The target was a metallophosphoesterase from Enterobacter.

Target sequence: MYQKIEGEHWRHVWVVSDIHGCYQWLMDELKRRHFNHAADLLISVGDIIDRGPDSVKCLQLMQEKWFYAVRGNHEQMALDALENNDFSLWSINGGNWFTEITVAQQKQAKDLL

Starting minibinder: MRRLADAIELRFGDASVRFRYSSEALPSSPSFAEEVERAVRVARRRGRAVVRRGNLVIEVIGVPPPSPLDLNA

A model of the two together, with the target as the first chain:
Amino acid sequence: MYQKIEGEHWRHVWVVSDIHGCYQWLMDELKRRHFNHAADLLISVGDIIDRGPDSVKCLQLMQEKWFYAVRGNHEQMALDALENNDFSLWSINGGNWFTEITVAQQKQAKDLL
Amino acid sequence: MRRLADAIELRFGDASVRFRYSSEALPSSPSFAEEVERAVRVARRRGRAVVRRGNLVIEVIGVPPPSPLDLNA
């Protein structure tokens, strides 16, 4: 999927590197920098899941109007695992959290990917 | 429902930058795209970088890796 965003629509545009499940760190950093959830835009350059403690919460950011993300290698590994029902590559790259959450959370994560 | 994108193009006036996982910039404004790509790399190592073009301010935030061993990820 290809998205176009008009930068003039937003007060500030913020770009974040590999979040890797660090939801609370990201929220604290946005607060510290006075990110305006009503007027500012956050763009992730990919790899928002895996390794860190809160991949599900990072995926849930996709529901926010102020957050856009590019699919990274870690999101592609997740999609491949789900399509092929083969979790071996994703698990050794930090995707084990997916097997450790509830079925309901798994369904939500699949819907957000 | 919005899913992760294969690419995001940010436009500002006659300039644009396209974000893809590889961080490869596409040449619709090469100097702007190169500047944003460099800012992403700087932020990954130093925590922050800023790019300005007219009224547009792009602040790039590097989230610390979950572990020092993940610096090569």
């Amino acid at each position: 999927m290809y998205q176009k965003i008009e930068g003039e629509h937003w007060r500030h545009v913020w770009v974040v590197s590999d979040i890797h499940g660090c939801y609370q760190w990201l929220m604290d950093e946005l607060k510290r920098r006075h990110f305006n959830h009503a007027a500012d835009l956050l763009i992730s350059v990919g790899d928002i899941i895996d390794r860190g403690p809160d991949s599900v919460k990072c995926l849930q950011l996709m529901q926010e109007k102020w957050f856009y993300a590019v699919r990274g290698n870690h999101e592609q590994m997740a999609l491949d695992a789900l399509e092929n029902n083969d979790f071996s590559l994703w698990s050794i790259n930090g995707g084990n959290w997916f097997t450790e959450i509830t079925v309901a959370q798994q369904k939500q994560a699949k819907d957000l990917l | 429902m919005r899913r992760l994108a294969d690419a995001i193009e940010l436009r500002f006036g006659d300039a644009s930058v396209r974000f893809r996982y590889s961080s490869e910039a596409l040449p619709s404004s090469p100097s702007f795209a190169e500047e944003v790509e460099r800012a992403v790399r700087v932020a990954r190592r130093r925590g922050r970088a800023v790019v300005r073009r007219g009224n547009l301010v792009i602040e790039v935030i590097g989230v610390p890796p979950p572990s020092p061993l993940d610096l090569n990820a």

Every structure and every effect on binding described here came from computation, and none from experiment.

The first variant, p.Tyr21Phe, left predicted binding about the same. Binder Tyr21 had hydrogen-bonded to target Asp47 while lying against Gly72 and Asn73. Phenylalanine lost that bond but kept the same neighbours, so the hydroxyl appeared to contribute little. The parent sequence stayed as it was.

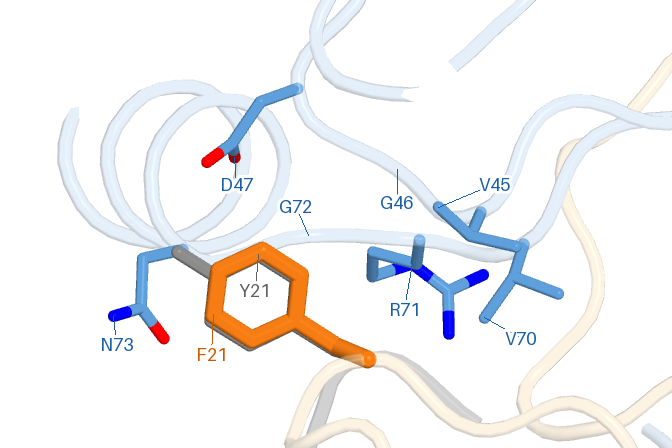
Replacement p.Tyr21Phe near target Asp47, Gly72 and Asn73, with the old side chain in gray, the new one in orange and target residues in blue. These views use one predicted model apiece and draw its polar contacts as dashes; the text follows the consensus of the predictions, so the two can differ.

At the same position, p.Tyr21Arg was predicted to strengthen binding. Arginine gave up the contact with target Asp47, stayed against Gly72 and Asn73, and reached Gln76. A long, flexible, charged side chain may have suited this polar patch better than either ring, although binder Met1, Arg3 and Phe12 also gained contacts. This variant became the parent sequence.

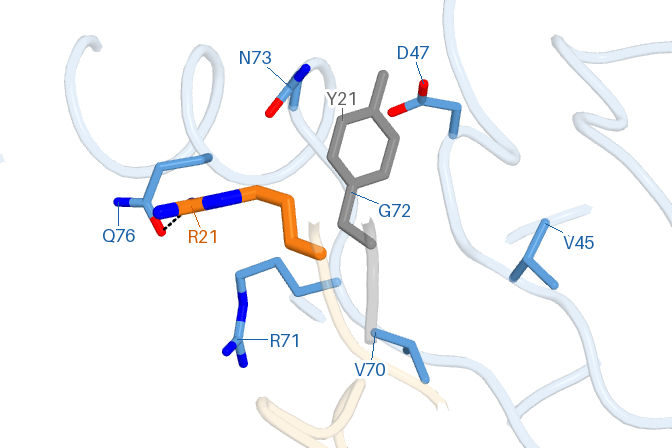
Replacement p.Tyr21Arg beside target Asp47, Gly72, Asn73 and Gln76.

With p.Pro65Arg, the design was less likely to bind, by the model. The proline had made no lasting contact, and arginine only grazed target Asp18. Meanwhile, binder Ile58, Ile61 and Pro66 lost contacts, suggesting that the rigid proline had helped position its neighbours.

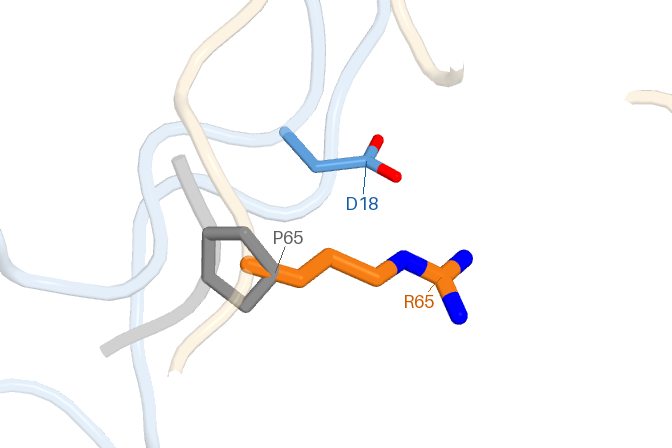
Replacement p.Pro65Arg near target Asp18.

Replacement p.Asp70Ile was predicted to weaken binding greatly. Binder Asp70 had rested against target Pro53, whereas isoleucine merely brushed Val15 and Arg33. Binder Ile58 and Ile61 also lost contacts with target Val15 and Trp25, respectively. Swapping a charged loop residue for a hydrophobic one may have disturbed how this whole region settled.

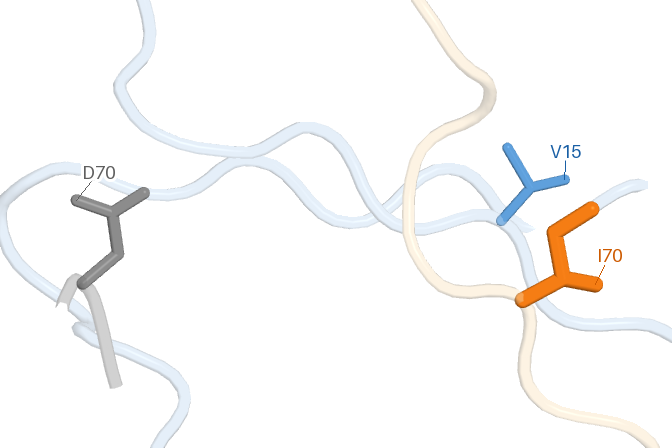
Replacement p.Asp70Ile near target Val15, with the old binder laid onto the new pose.

The model made p.Arg2Leu less likely to bind. From the binder's N-terminal loop, Arg2 had hydrogen-bonded to the backbone of target Met62, Glu64 and Phe67. Leucine lay against Met62 and Gln63, but its side chain had no donors for backbone carbonyls, which probably mattered in this parent sequence.

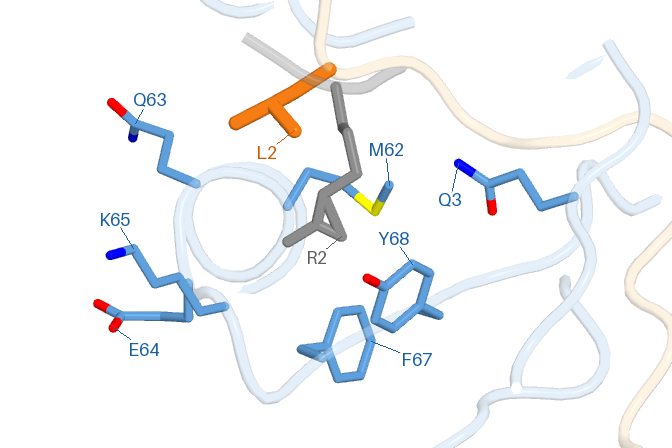
Replacement p.Arg2Leu among target Met62, Gln63, Glu64 and Phe67.

Shortening a binder strand residue with p.Ile61Val weakened predicted binding. Valine preserved the backbone pairing with target Val15 and Ser17 and still touched Trp14 and Arg33, but it no longer reached Val16 or Trp25. The missing methylene group apparently left a hydrophobic site underfilled.

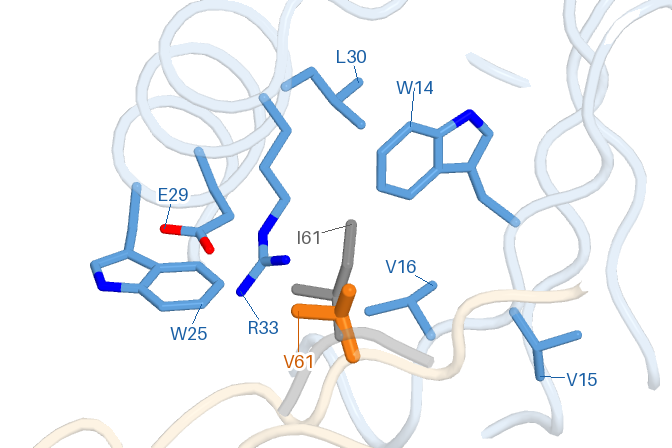
Replacement p.Ile61Val near target Trp14, Val16, Trp25 and Arg33.

The next variant combined p.Ala25Arg, p.Pro65Arg and p.Pro68Ile, and was less likely to bind, by the model. None of the original residues had held a persistent contact. As the binder repositioned, its Arg65 formed a salt bridge with target Glu8, Ile68 skimmed Val13 and Val15, and Arg25 stayed clear. Binder Arg3, Phe12 and Arg21 lost contacts. Since p.Pro65Arg had been unfavorable alone, it may have contributed here too.

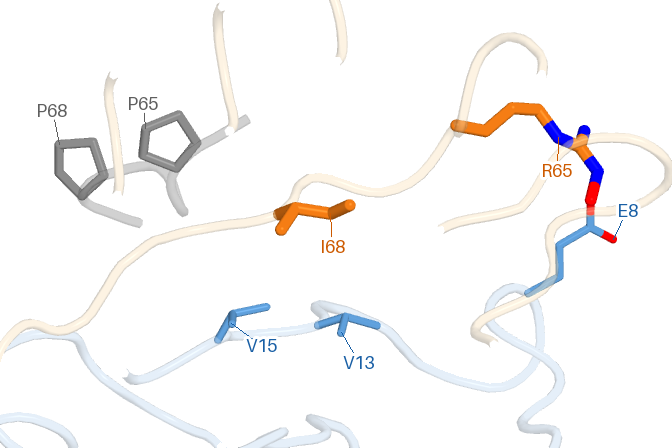
Replacements p.Pro65Arg and p.Pro68Ile near target Glu8, Val13 and Val15, with the old binder laid onto the new pose.

Together, p.Arg11Leu, p.Arg18Phe and p.Ile58Val were predicted to weaken binding. Binder Arg11 had paired through its backbone with target Ile5 and Gly7 and formed a salt bridge with Glu6. In the altered pose, leucine instead faced target Trp10, Leu41 and Ile43. Binder position 18 lost its hydrogen bond to target Tyr2, while Val58 still touched target Val15. New hydrophobic contacts seemingly did not repay the lost polar ones, though no replacement could be blamed individually.

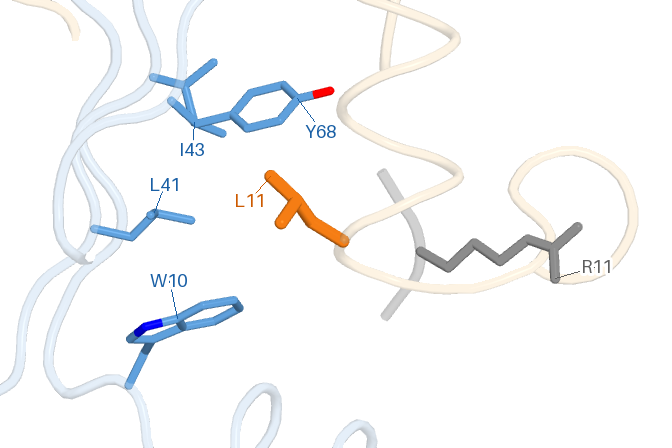
Replacement p.Arg11Leu near target Trp10, Leu41 and Ile43, with the old binder laid onto the new pose.

A large drop in predicted binding followed p.Glu9Ala. In the binder's first strand, Glu9 had both leaned against target Tyr2 and hydrogen-bonded to it. Alanine kept the backbone pairing with target Gln3 and Ile5 but lost both side-chain interactions. The site therefore seemed to need a side chain that could reach the tyrosine.

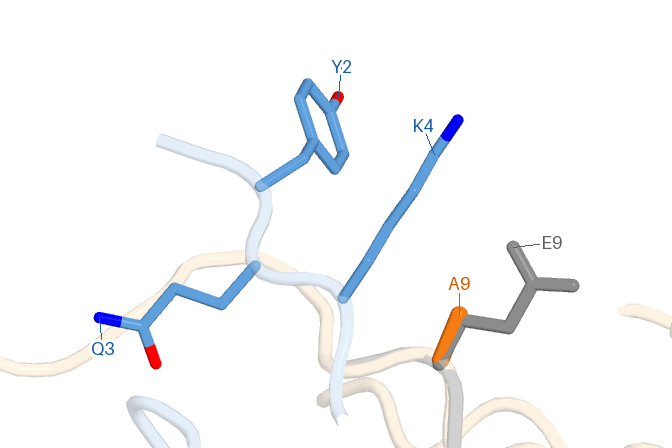
Replacement p.Glu9Ala beside target Tyr2, Gln3 and Lys4.

The p.Asp6Trp variant was much less likely to bind, by the model. Binder Asp6 had formed a salt bridge with target Arg71 and a side-chain hydrogen bond to the backbone of Met1. Tryptophan lost both while adding contact with Tyr2, and binder Leu4 lost its own hydrogen bond to target Arg71. The small carboxylate had probably anchored this loop in a way that a bulky ring could not.

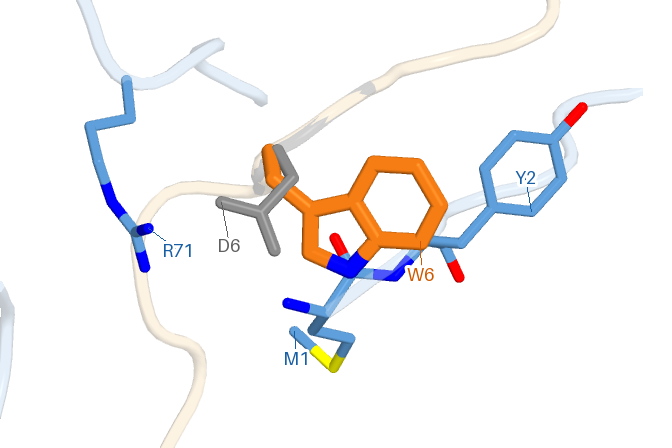
Replacement p.Asp6Trp beside target Met1, Tyr2 and Arg71.

Combining p.Pro66Ile, p.Pro68Ile and p.Asn72Asp was predicted to strengthen binding greatly. Binder Pro66 had lain near target His20, Cys22, Arg51 and Gly52, while positions 68 and 72 had been unengaged. Now Ile66 sat against target Val13 and Val15, Ile68 lightly touched Trp14 and Val15, and the backbone of Asp72 hydrogen-bonded to Ser17, despite the like charge of target Asp18 nearby.

The interface had rearranged. Binder Ser67 and Leu69 took over the pairing with target Val13, Val15 and Ser17, and binder Arg21 formed salt bridges with target Asp18 and Asp47. Proline lacks a backbone amide hydrogen and isoleucine favors strands, so the exchanges plausibly helped this segment pair with the target. The gain belonged to the combination, which became the parent sequence.

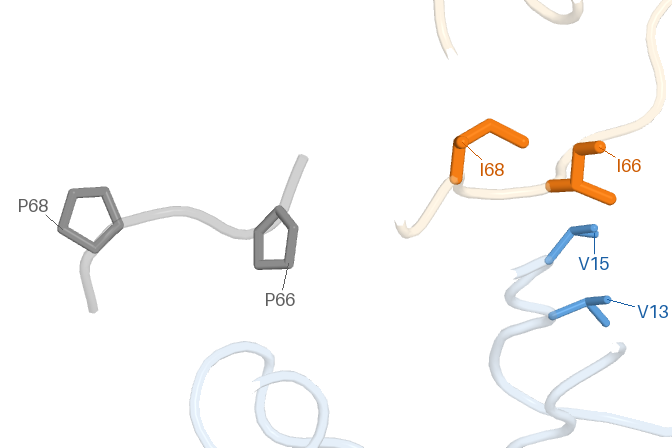
Replacements p.Pro66Ile and p.Pro68Ile near target Val13 and Val15, with the old binder laid onto the new pose.

With p.Leu10Lys, p.Arg21Met and p.Leu69Phe, binding became far less likely, by the model. Binder Leu10 had nestled among target Ile5, Val13 and Ile43, Arg21 had bridged to target Asp18 and Asp47, and Leu69 had fitted against target Val16, Glu29 and Arg33. The variant could not be placed reliably, so its contacts were unknown. A buried charge, lost salt bridges or crowding could each have contributed.

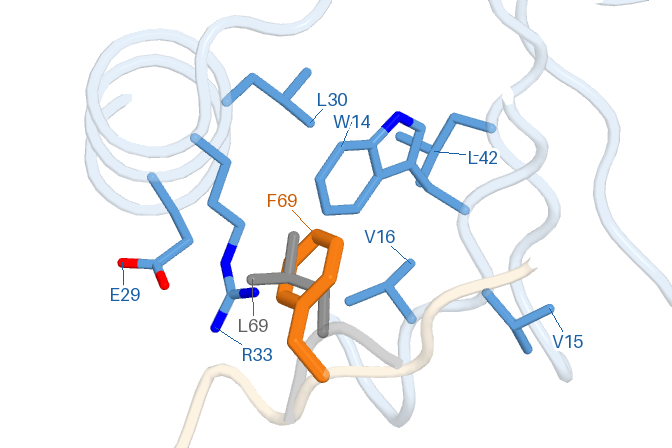
Replacement p.Leu69Phe near target Val16, Glu29 and Arg33.

The set p.Arg18Lys, p.Ile66Thr and p.Ser67Val sharply weakened predicted binding. Binder Lys18 still touched target Tyr2 but lacked arginine's hydrogen bond. Binder Thr66 lost the contacts with target Val13 and Val15, and Val67 no longer paired with their backbone. Loosening of the new strand was a plausible cause, though the individual effects could not be separated.

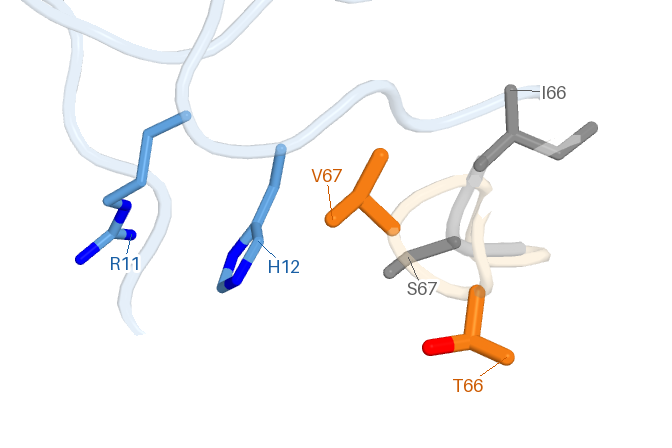
Replacements p.Ser67Val and p.Ile66Thr near target Arg11 and His12, with the old binder laid onto the new pose.

A variant carrying p.Arg2Leu, p.Ala25Arg and p.Arg46Ala was about as likely to bind as the parent sequence, by the model, and was not kept. Binder position 2 traded hydrogen bonds to the backbone of target Glu64 and Phe67 for contact with Tyr68. Binder Arg25 just grazed target Asn73, and position 46 stayed out of contact. The earlier cost of p.Arg2Leu was not evident, perhaps because the interface had changed or the accompanying replacements offset it.

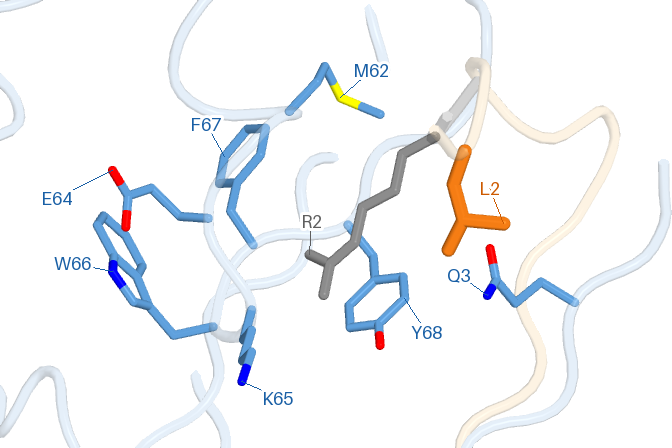
Replacement p.Arg2Leu near target Glu64, Phe67 and Tyr68.

On its own, p.Ala25Arg made no appreciable difference to predicted binding. Neither residue in this binder loop maintained contact with the target, and the loss of a hydrogen bond between binder Asn55 and target Asn73 had no clear cost. The parent sequence was retained.

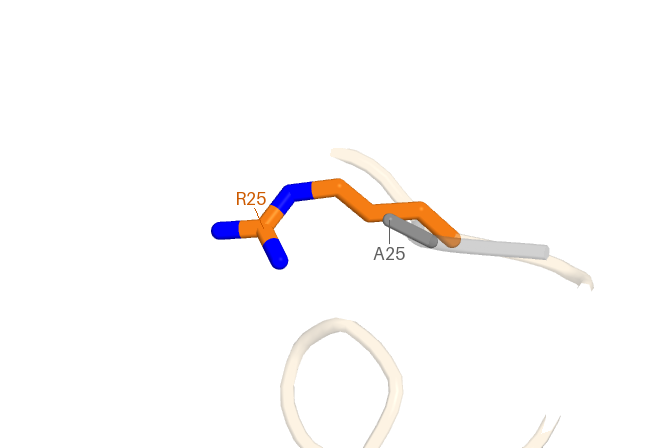
Replacement p.Ala25Arg, with no target residue close enough to be drawn.

Replacement p.Ile66Ala made the design far less likely to bind, by the model. Alanine lost isoleucine's contacts with target Val13 and Val15. The effect spread, as binder Phe12 left target Val13 and binder Glu9 lost its hold on target Tyr2. This single replacement supported the idea that a substantial hydrophobic side chain at position 66 steadied the rearranged interface.

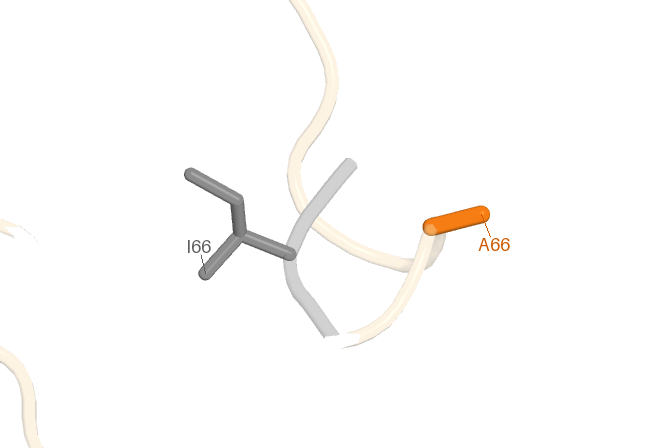
Replacement p.Ile66Ala, with the old binder laid onto the new pose and no target residue close enough to be drawn.

Reversing a charge with p.Arg3Asp left predicted binding essentially unchanged. Both binder residues made only glancing contact with target Met1, Gln3 and Met62, with aspartate also brushing Ala69. Charge seemed to matter little at such a peripheral position, and the replacement was not carried forward.

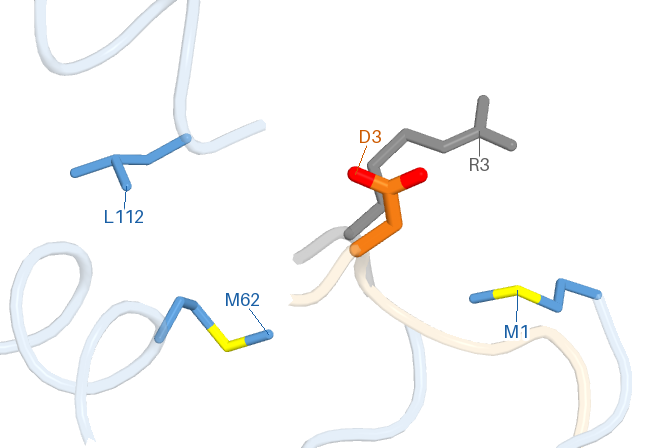
Replacement p.Arg3Asp near target Met1, Met62 and Leu112.

The best design overall carried p.Tyr21Arg, p.Pro66Ile, p.Pro68Ile and p.Asn72Asp. It was far more likely to bind than the starting design, by the model, and its interface was predicted with confidence.

Final sequence: MRRLADAIELRFGDASVRFRRSSEALPSSPSFAEEVERAVRVARRRGRAVVRRGNLVIEVIGVPPISILDLDA

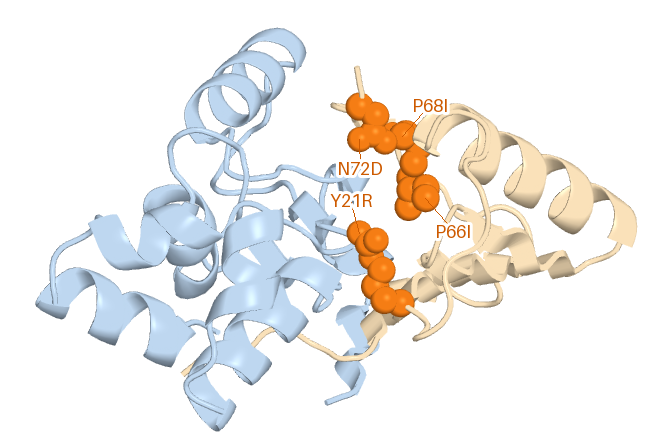
The final complex, with the target in pale blue, the binder in pale orange and side chains that differ from the start as orange spheres.

The predictions favored a binder that paired with the target's strands on two fronts. On one, binder residues 6 to 11 followed the target from Met1 to Gly7. Single replacements supported an aspartate at binder position 6 for target Arg71 and a glutamate at position 9 for target Tyr2. Binder Leu4, Ile8 and Leu10 supplied hydrophobic contacts, although none was tested alone.

On the other front, the predictions favored a proline-free binder strand along target Val13 to Ser17, with a hydrophobic residue such as isoleucine at position 66. Binder Ser67 and Leu69 provided the backbone pairing, while Leu69 and Leu71 covered target Val16. Between the fronts, arginine was preferred at binder position 21, where it ultimately met target Asp18 and Asp47.

The changes to avoid, according to the model, were shrinking well-fitted hydrophobic side chains and exchanging the polar anchors at binder positions 6 and 9 for nonpolar residues. Removing proline was no general remedy, since arginine at position 65 was unfavorable in the earlier arrangement, as was isoleucine in place of Asp70. Binder positions 3 and 25 tolerated a change of charge but offered no predicted gain.